# Designing a nanobody against a response regulator

The target is a two-component system response regulator from Methylococcaceae.

Target sequence: MSTRVLIVQDNPQNRYLLEFMLHSVGLTTLSASNGQLGLEVALSEQPDLILMDIQMPAMDGYETTRLLKQDPKTRDIPVIGVSSYAMASSRKQALEAGMVAYIEKPLIPETFLSQLEPFLP

Starting nanobody binder, numbered sequentially along the chain: EVQLVESGGGLVQPGGSLRLSCAASGRTSGIQVMAWFRQAPGQEREFVAGIGRSGSTTLYADSVRGRFTNSRDNSKNTLYLQMNSLRAEDTAVYYCAAVPLFDLAAMTQSDFYDYWGQGTLVTVSS

Backbone model:
Amino acid sequence: MSTRVLIVQDNPQNRYLLEFMLHSVGLTTLSASNGQLGLEVALSEQPDLILMDIQMPAMDGYETTRLLKQDPKTRDIPVIGVSSYAMASSRKQALEAGMVAYIEKPLIPETFLSQLEPFLP
Amino acid sequence: EVQLVESGGGLVQPGGSLRLSCAASGRTSGIQVMAWFRQAPGQEREFVAGIGRSGSTTLYADSVRGRFTNSRDNSKNTLYLQMNSLRAEDTAVYYCAAVPLFDLAAMTQSDFYDYWGQGTLVTVSS
């Protein structure tokens, strides 16, 4: 059974890159172009893992994650944050929002996949 | 809410070996990263080795690479540091640290970790 990963990312080029890397190792992807759609897709499709971009307009990845963790139907889905920022305050916000992992950009294929592996079924 | 207890420190001659243990207790199910840091007198605490929950992601300080091996037994909630070919410069108090977030780039930073043990002293002296 293929693991299904939801990508929540507003930039189409970044979504394509993530899809490409995940497909190369046999994972199935779902995509949402913003936080609100991410909530809807997570609820309806029940993915195994969510890759959550932090910097999104209107509703950022931290707020999206907090909402996912408030709903019993989605709170158990692991959320990995993806961000251009590596500051301690950014990681603290990820922890407080309920993320299990935090990946700084730029995404490097070899290390990116190894950072996901602990959270794959 | 997570307690970390180090053991295994002691006095050893240069070239010798020691194995440190860190037993974790409490609400350990969410811990994603565990690491060893060390602090010699008058020095800042420095990263030694880190390991993710799966055990497949490990990182070592350059000064210990090839001599130290970090490992983790999740069934016992225990972190180990096998230290071989010990040198006088390895003399320090060794600390176990843990955090419930996986971040490879942050693994070497002491302010990344939420939980810390009391430390165990390693002395390398002839």

However plausible they seem, the structures and binding effects described here are computed predictions, not measurements.

1. In the binder's CDR3 loop, Leu101 rests against target Arg91, Leu95 and Met99 through Tyr102, while Phe112 touches target Arg91. What follows from changing leucine 101 to phenylalanine and phenylalanine 112 to leucine? Prediction: The variant ranks far worse, with no reliable binding position. Either replacement could be responsible, and the starting sequence remains the working design.

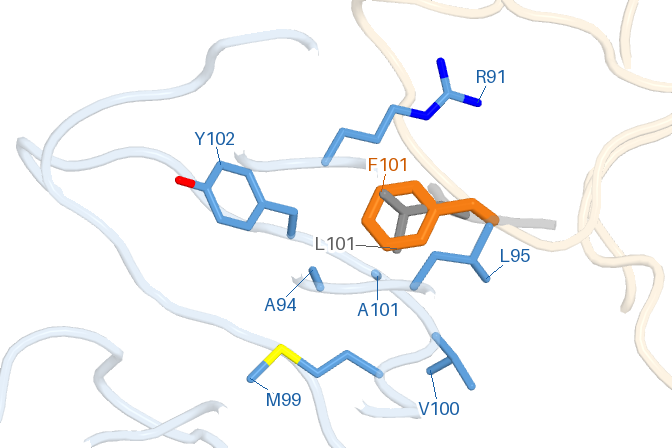
Leucine 101 to phenylalanine near target Arg91 and Leu95, with the old side chain gray, the new one orange and target residues blue. The close-ups each come from a single predicted structure, whose polar contacts are dashed; some don't hold up in repeat predictions, and the text doesn't count them.

2. Binder Asp103 touches target Tyr102 and forms a salt bridge with Arg91, but lies near the target's negative Glu104. Binder Leu104 touches target Gln115. What if we change aspartate 103 to glutamate and leucine 104 to isoleucine? Prediction: Predicted affinity falls. These contacts persist, as does the pairing of like charges, and binder Phe102 gains target Pro118. The contacts do not explain the decline.

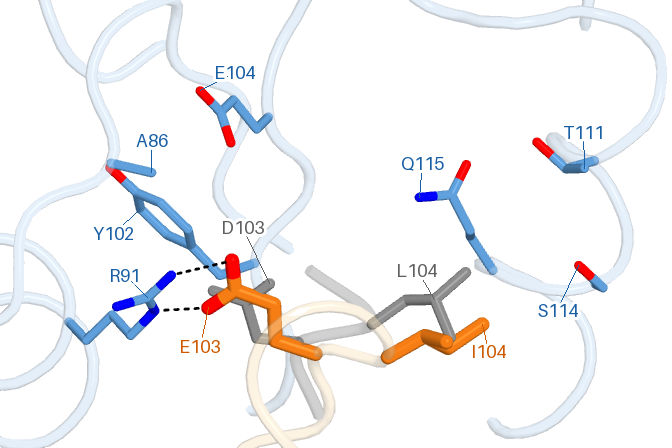
Aspartate 103 to glutamate and leucine 104 to isoleucine, near target Arg91, Glu104 and Gln115.

3. Binder Pro100 leans on target Leu95, and binder Ala106 on target Arg91. How about proline 100 to aspartate with alanine 106 to glycine? Prediction: Predicted binding is stronger, and both replacements enter the working design. The new residues only graze the target, but binder Leu101 now reaches target Ala94. A more flexible loop may let that leucine settle better, though neither replacement can be credited alone.

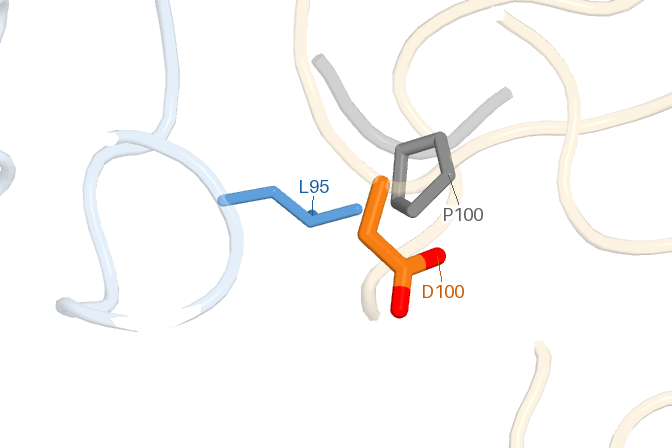
Proline 100 to aspartate, beside target Leu95.

4. Binder Leu101 now sits among target Arg91, Ala94 and Met99 through Tyr102. What does leucine 101 to phenylalanine do by itself? Prediction: Predicted affinity falls sharply, and no convincing complex emerges. The ring is probably too bulky or rigid for this pocket between helix and strand, which could also account for the first trial.

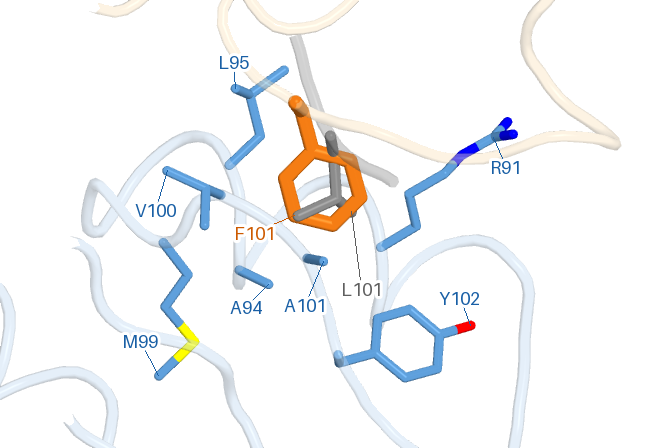
Leucine 101 to phenylalanine, among target Arg91, Ala94 and Val100.

5. Binder Gln32, in CDR1, lies against target Phe119, while binder Gly106 brushes target Arg91. What happens with glutamine 32 to phenylalanine and glycine 106 to glutamate? Prediction: Predicted binding is much weaker, and the binder's placement becomes uncertain. Ring stacking and a salt bridge might seem available, but either larger side chain could instead crowd the interface.

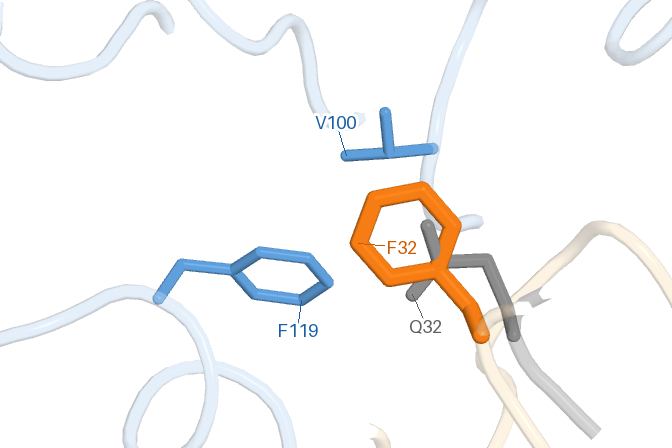
Glutamine 32 to phenylalanine, beside target Val100 and Phe119.

6. Binder Asp103 still touches target Tyr102 and pairs with target Arg91, close to the target's Glu104. What comes of removing its charge by changing aspartate 103 to asparagine? Prediction: Predicted affinity rises, and the working design takes the replacement. Asn103 gives up the salt bridge, but touches target Met87 and hydrogen-bonds to target Glu104 and the backbone of target Tyr102. Elsewhere, binder Ser56 bonds to target Glu117, and binder Phe112 gains contact with target Met87 and a backbone hydrogen bond to Arg91. The amide probably helps by donating hydrogen bonds where the carboxylate met repulsion.

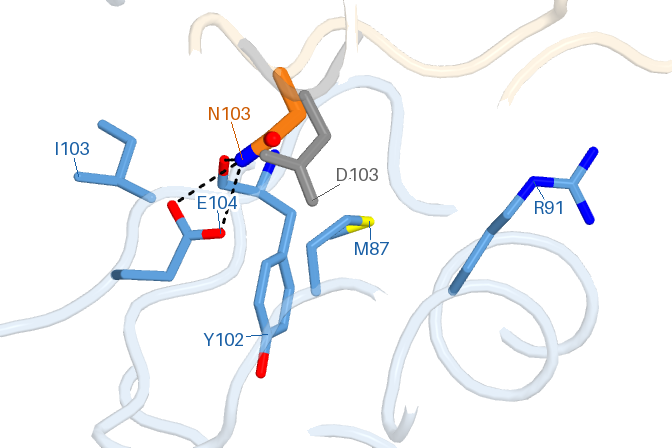
Aspartate 103 to asparagine, among target Met87, Arg91, Tyr102 and Glu104.

7. Binder Ser56, in CDR2, hydrogen-bonds to target Glu117. Binder Phe102 pairs backbone to backbone with target Val100 and Tyr102, and nestles against target Ala101, Gln115, Pro118 and Phe119. What of serine 56 to arginine with phenylalanine 102 to tyrosine? Prediction: This pair ranks better and is carried forward. The new tyrosine keeps the old contacts and adds a hydrogen bond to the backbone of target Ser114. Arg56 forms a salt bridge with target Glu117 and bonds to the target backbone at Glu117 and Leu120, while binder Thr57 also engages Glu117. The added polar contacts plausibly help, but this trial cannot apportion the gain.

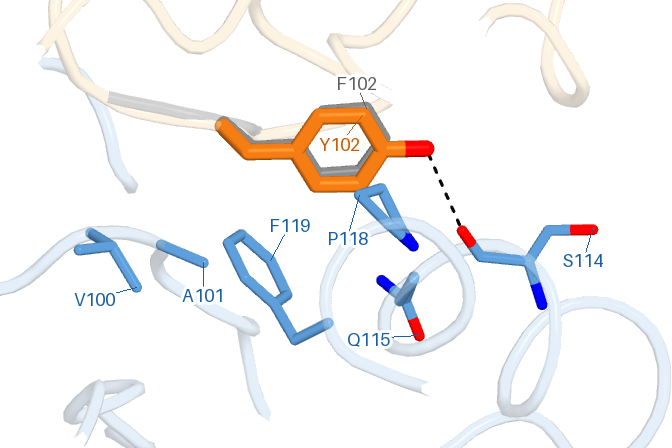
Phenylalanine 102 to tyrosine, near target Ser114, Pro118 and Phe119.

8. Binder Tyr102 thus spans from the target's strand to the helix bearing Ser114, Gln115, Pro118 and Phe119. How does tyrosine 102 to isoleucine fare? Prediction: It ranks far worse. The binder shifts, and Ile102 keeps only target Ala101, Phe119 and the backbone bond to target Tyr102. Binder Gln32, Ser54 and Arg56 also lose contacts, although new ones form elsewhere. A short, branched side chain apparently cannot cover the surface that the ring does.

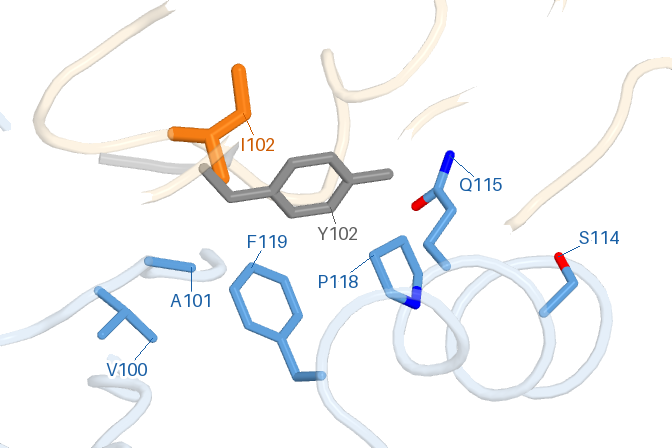
Tyrosine 102 to isoleucine, near target Ala101, Pro118 and Phe119.

9. Binder Gln32 touches target Val100 and Phe119, whereas Arg53 in CDR2 has no consistent partner. What should we expect from glutamine 32 to glutamate and arginine 53 to asparagine? Prediction: Predicted affinity falls steeply, leaving no dependable model of the complex. A charge beside hydrophobic residues may be costly, or Arg53 may matter indirectly.

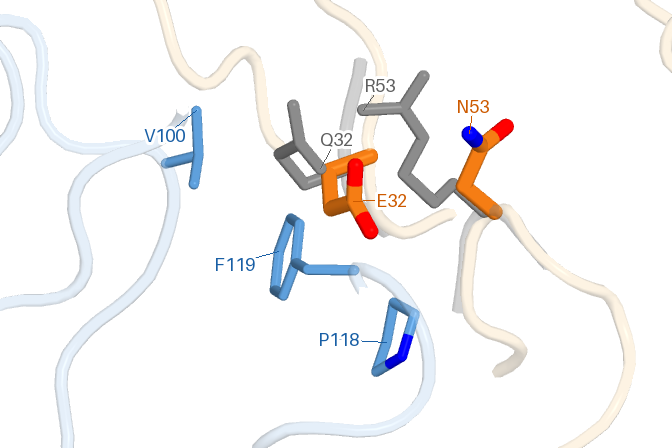
Glutamine 32 to glutamate and arginine 53 to asparagine, overlaid on the working design's pose near target Val100 and Phe119.

10. Binder Arg53 makes no lasting target contact, while binder Tyr102 lies against target Pro118 and Phe119. What if we combine arginine 53 to glutamine with tyrosine 102 to arginine? Prediction: Predicted binding is far weaker, with no settled placement. Exchanging a ring for a charge on this largely nonpolar patch is a likely cause, though the loss of Arg53 may contribute.

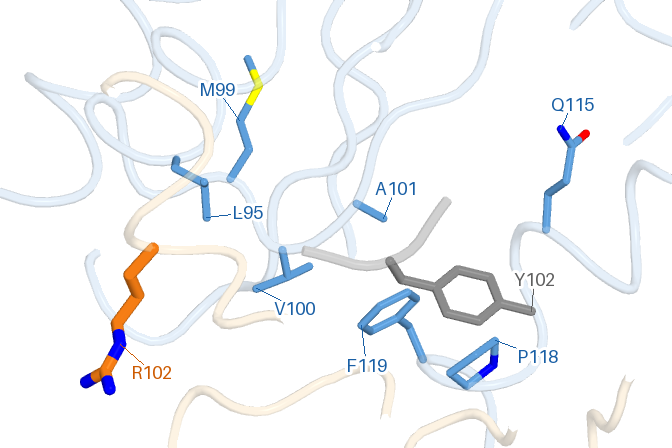
Tyrosine 102 to arginine, overlaid on the working design's pose near target Pro118 and Phe119.

11. Binder Asp100 skims target Leu95, Met99 and Val100, and binder Leu101 fills the pocket that includes target Met87, Ala94 and Leu95. Where do aspartate 100 to glutamate and leucine 101 to arginine lead? Prediction: The design ranks much worse and cannot be placed with confidence. Burying arginine in a mostly hydrophobic pocket is the likelier problem, although it is not tested alone.

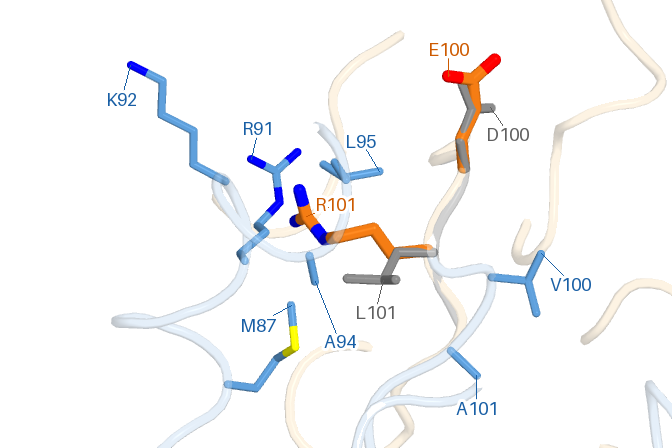
Aspartate 100 to glutamate and leucine 101 to arginine, overlaid on the working design's pose near target Met87, Arg91 and Leu95.

12. Binder Arg56 has its salt bridge to target Glu117 and hydrogen bonds to the target backbone at Glu117 and Leu120. What is the effect of arginine 56 to valine? Prediction: Predicted affinity is about unchanged, and the working design keeps arginine. Val56 simply rests against Glu117. The arginine's bonds therefore seem dispensable, which hints that the tyrosine matters more in trial 7.

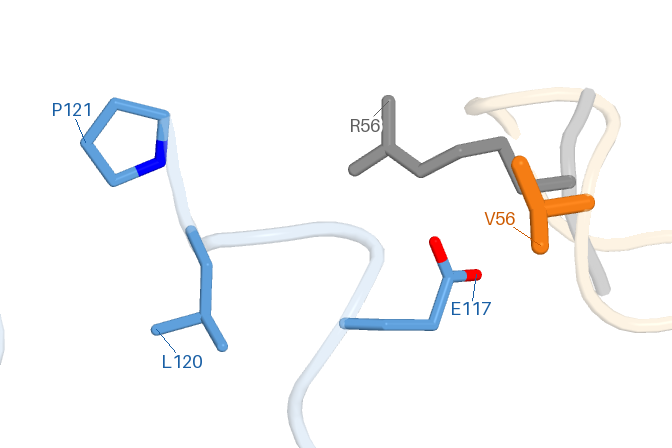
Arginine 56 to valine, near target Glu117, Leu120 and Pro121.

13. Binder Tyr102 covers target Pro118 and bonds to the backbone of target Ser114. How does another ring compare, with tyrosine 102 to histidine? Prediction: Predicted binding is weaker. His102 preserves the backbone pairing but loses Pro118 and Ser114, and binder Arg56 and Thr57 shed contacts too. The smaller, more polar ring probably fills the site less well.

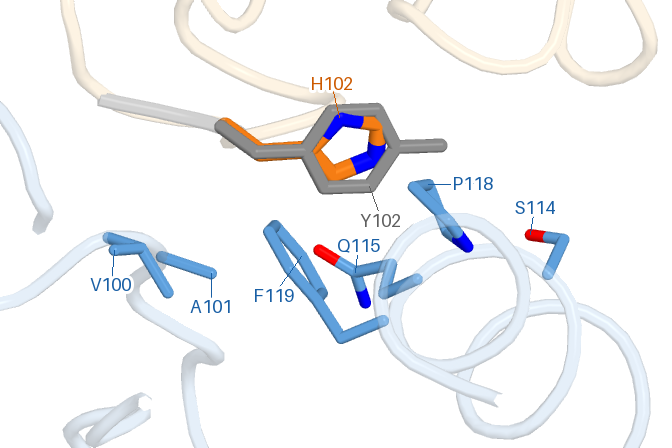
Tyrosine 102 to histidine, near target Ser114, Gln115 and Pro118.

14. Binder Ala105 only brushes target Glu104, and binder Tyr113 scarcely meets target Arg91. What results from alanine 105 to glycine and tyrosine 113 to phenylalanine? Prediction: There is a large fall in predicted affinity. Gly105 grazes target Gln115, Phe113 has no regular partner, and binder Leu101 loses target Met87. These small changes hardly explain the result; an effect on the shape of CDR3 is possible.

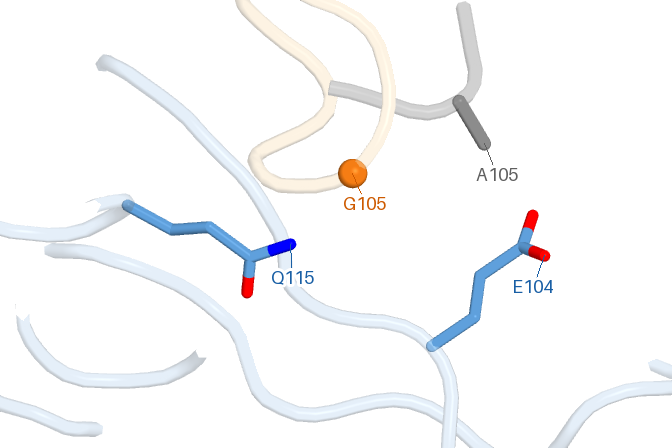
Alanine 105 to glycine, near target Glu104 and Gln115.

15. Binder Asn103 touches target Met87 and hydrogen-bonds to target Glu104 and the target's Tyr102 backbone. What about asparagine 103 to threonine? Prediction: Threonine ranks worse. It touches target Met87 and Tyr102 but makes neither hydrogen bond, and binder Arg56 loses its bond to target Leu120. Being neutral seems insufficient here without the amide's reach and geometry.

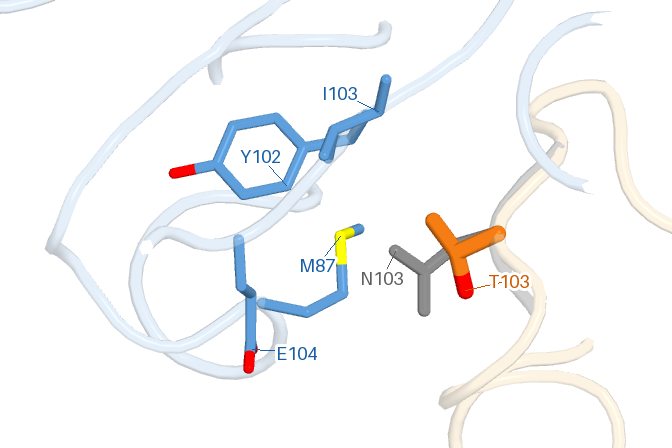
Asparagine 103 to threonine, among target Met87, Tyr102 and Glu104.

16. Binder Leu104 rests on target Ser114 and Gln115, and binder Asp114 forms a salt bridge with target Arg91. What do leucine 104 to lysine and aspartate 114 to phenylalanine bring? Prediction: Much weaker predicted binding follows, without a trustworthy bound arrangement. Losing the leucine's packing, the salt bridge or both could be the reason.

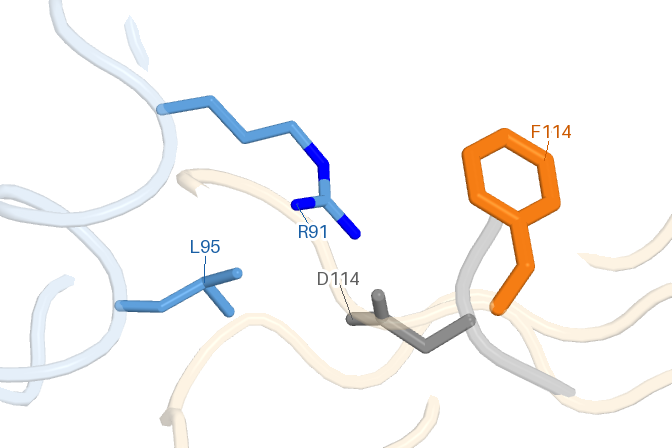
Aspartate 114 to phenylalanine, overlaid on the working design's pose near target Arg91 and Leu95.

17. Binder Ala105 and Asp111 make glancing contact with target Glu104 and Arg91, respectively. What happens with alanine 105 to glutamine and aspartate 111 to threonine? Prediction: The variant ranks about the same, so the working design stands. Both contacts remain slight, suggesting that these side chains add little directly.

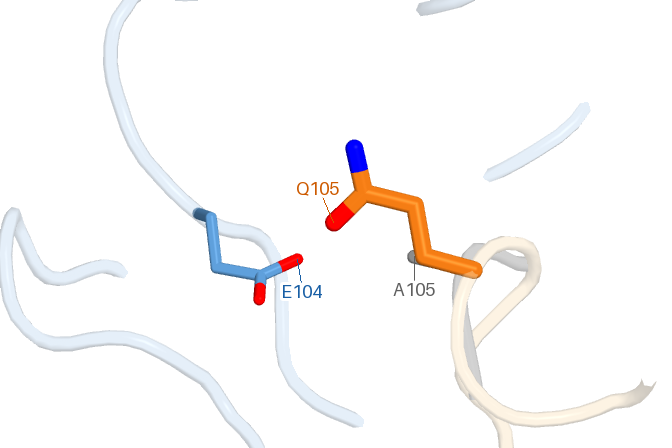
Alanine 105 to glutamine, beside target Glu104.

The best design overall comes from trial 7 and ranks far better than the start, with a confidently predicted interface. It carries serine 56 to arginine, proline 100 to aspartate, phenylalanine 102 to tyrosine, aspartate 103 to asparagine and alanine 106 to glycine.

Final sequence: EVQLVESGGGLVQPGGSLRLSCAASGRTSGIQVMAWFRQAPGQEREFVAGIGRSGRTTLYADSVRGRFTNSRDNSKNTLYLQMNSLRAEDTAVYYCAAVDLYNLAGMTQSDFYDYWGQGTLVTVSS

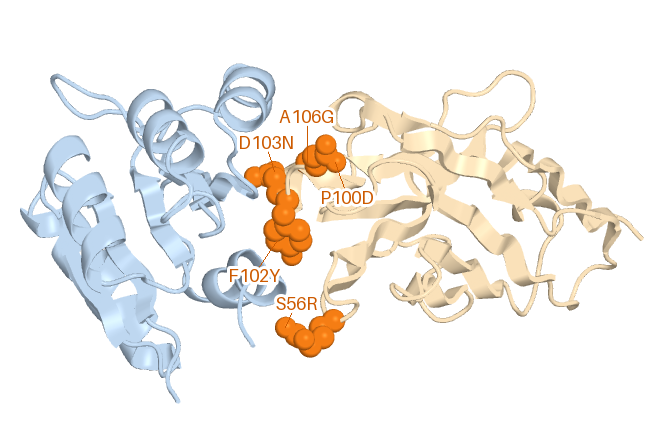
The whole final complex, with the target pale blue, the binder pale orange and side chains that differ from the start as orange spheres.

So what does this target want from a binder? The predictions favor an interface centered on CDR3. Binder position 101 suits leucine, which fits the hydrophobic pocket around target Ala94 and Leu95. Position 102 suits a six-membered aromatic ring, probably best as tyrosine, covering target Pro118 and Phe119 while its backbone pairs with the target's strand. Position 103 suits asparagine, a neutral hydrogen-bond donor beside target Glu104. Around this core, binder Gln32 meets target Phe119, binder Leu104 meets target Gln115, and binder Phe112 and Asp114 engage target Arg91. CDR2 contacts target Glu117, with either arginine or valine tolerated at binder position 56.

The predictions argue against phenylalanine at binder position 101, smaller side chains at 102, and an acid or threonine at 103. Less certainly, since the evidence comes from paired replacements, they discourage charges at 32, 101, 102 and 104. They also counsel care at the margins, where trimming binder Ala105 and Tyr113 together greatly weakens predicted binding despite their slight contact with the target.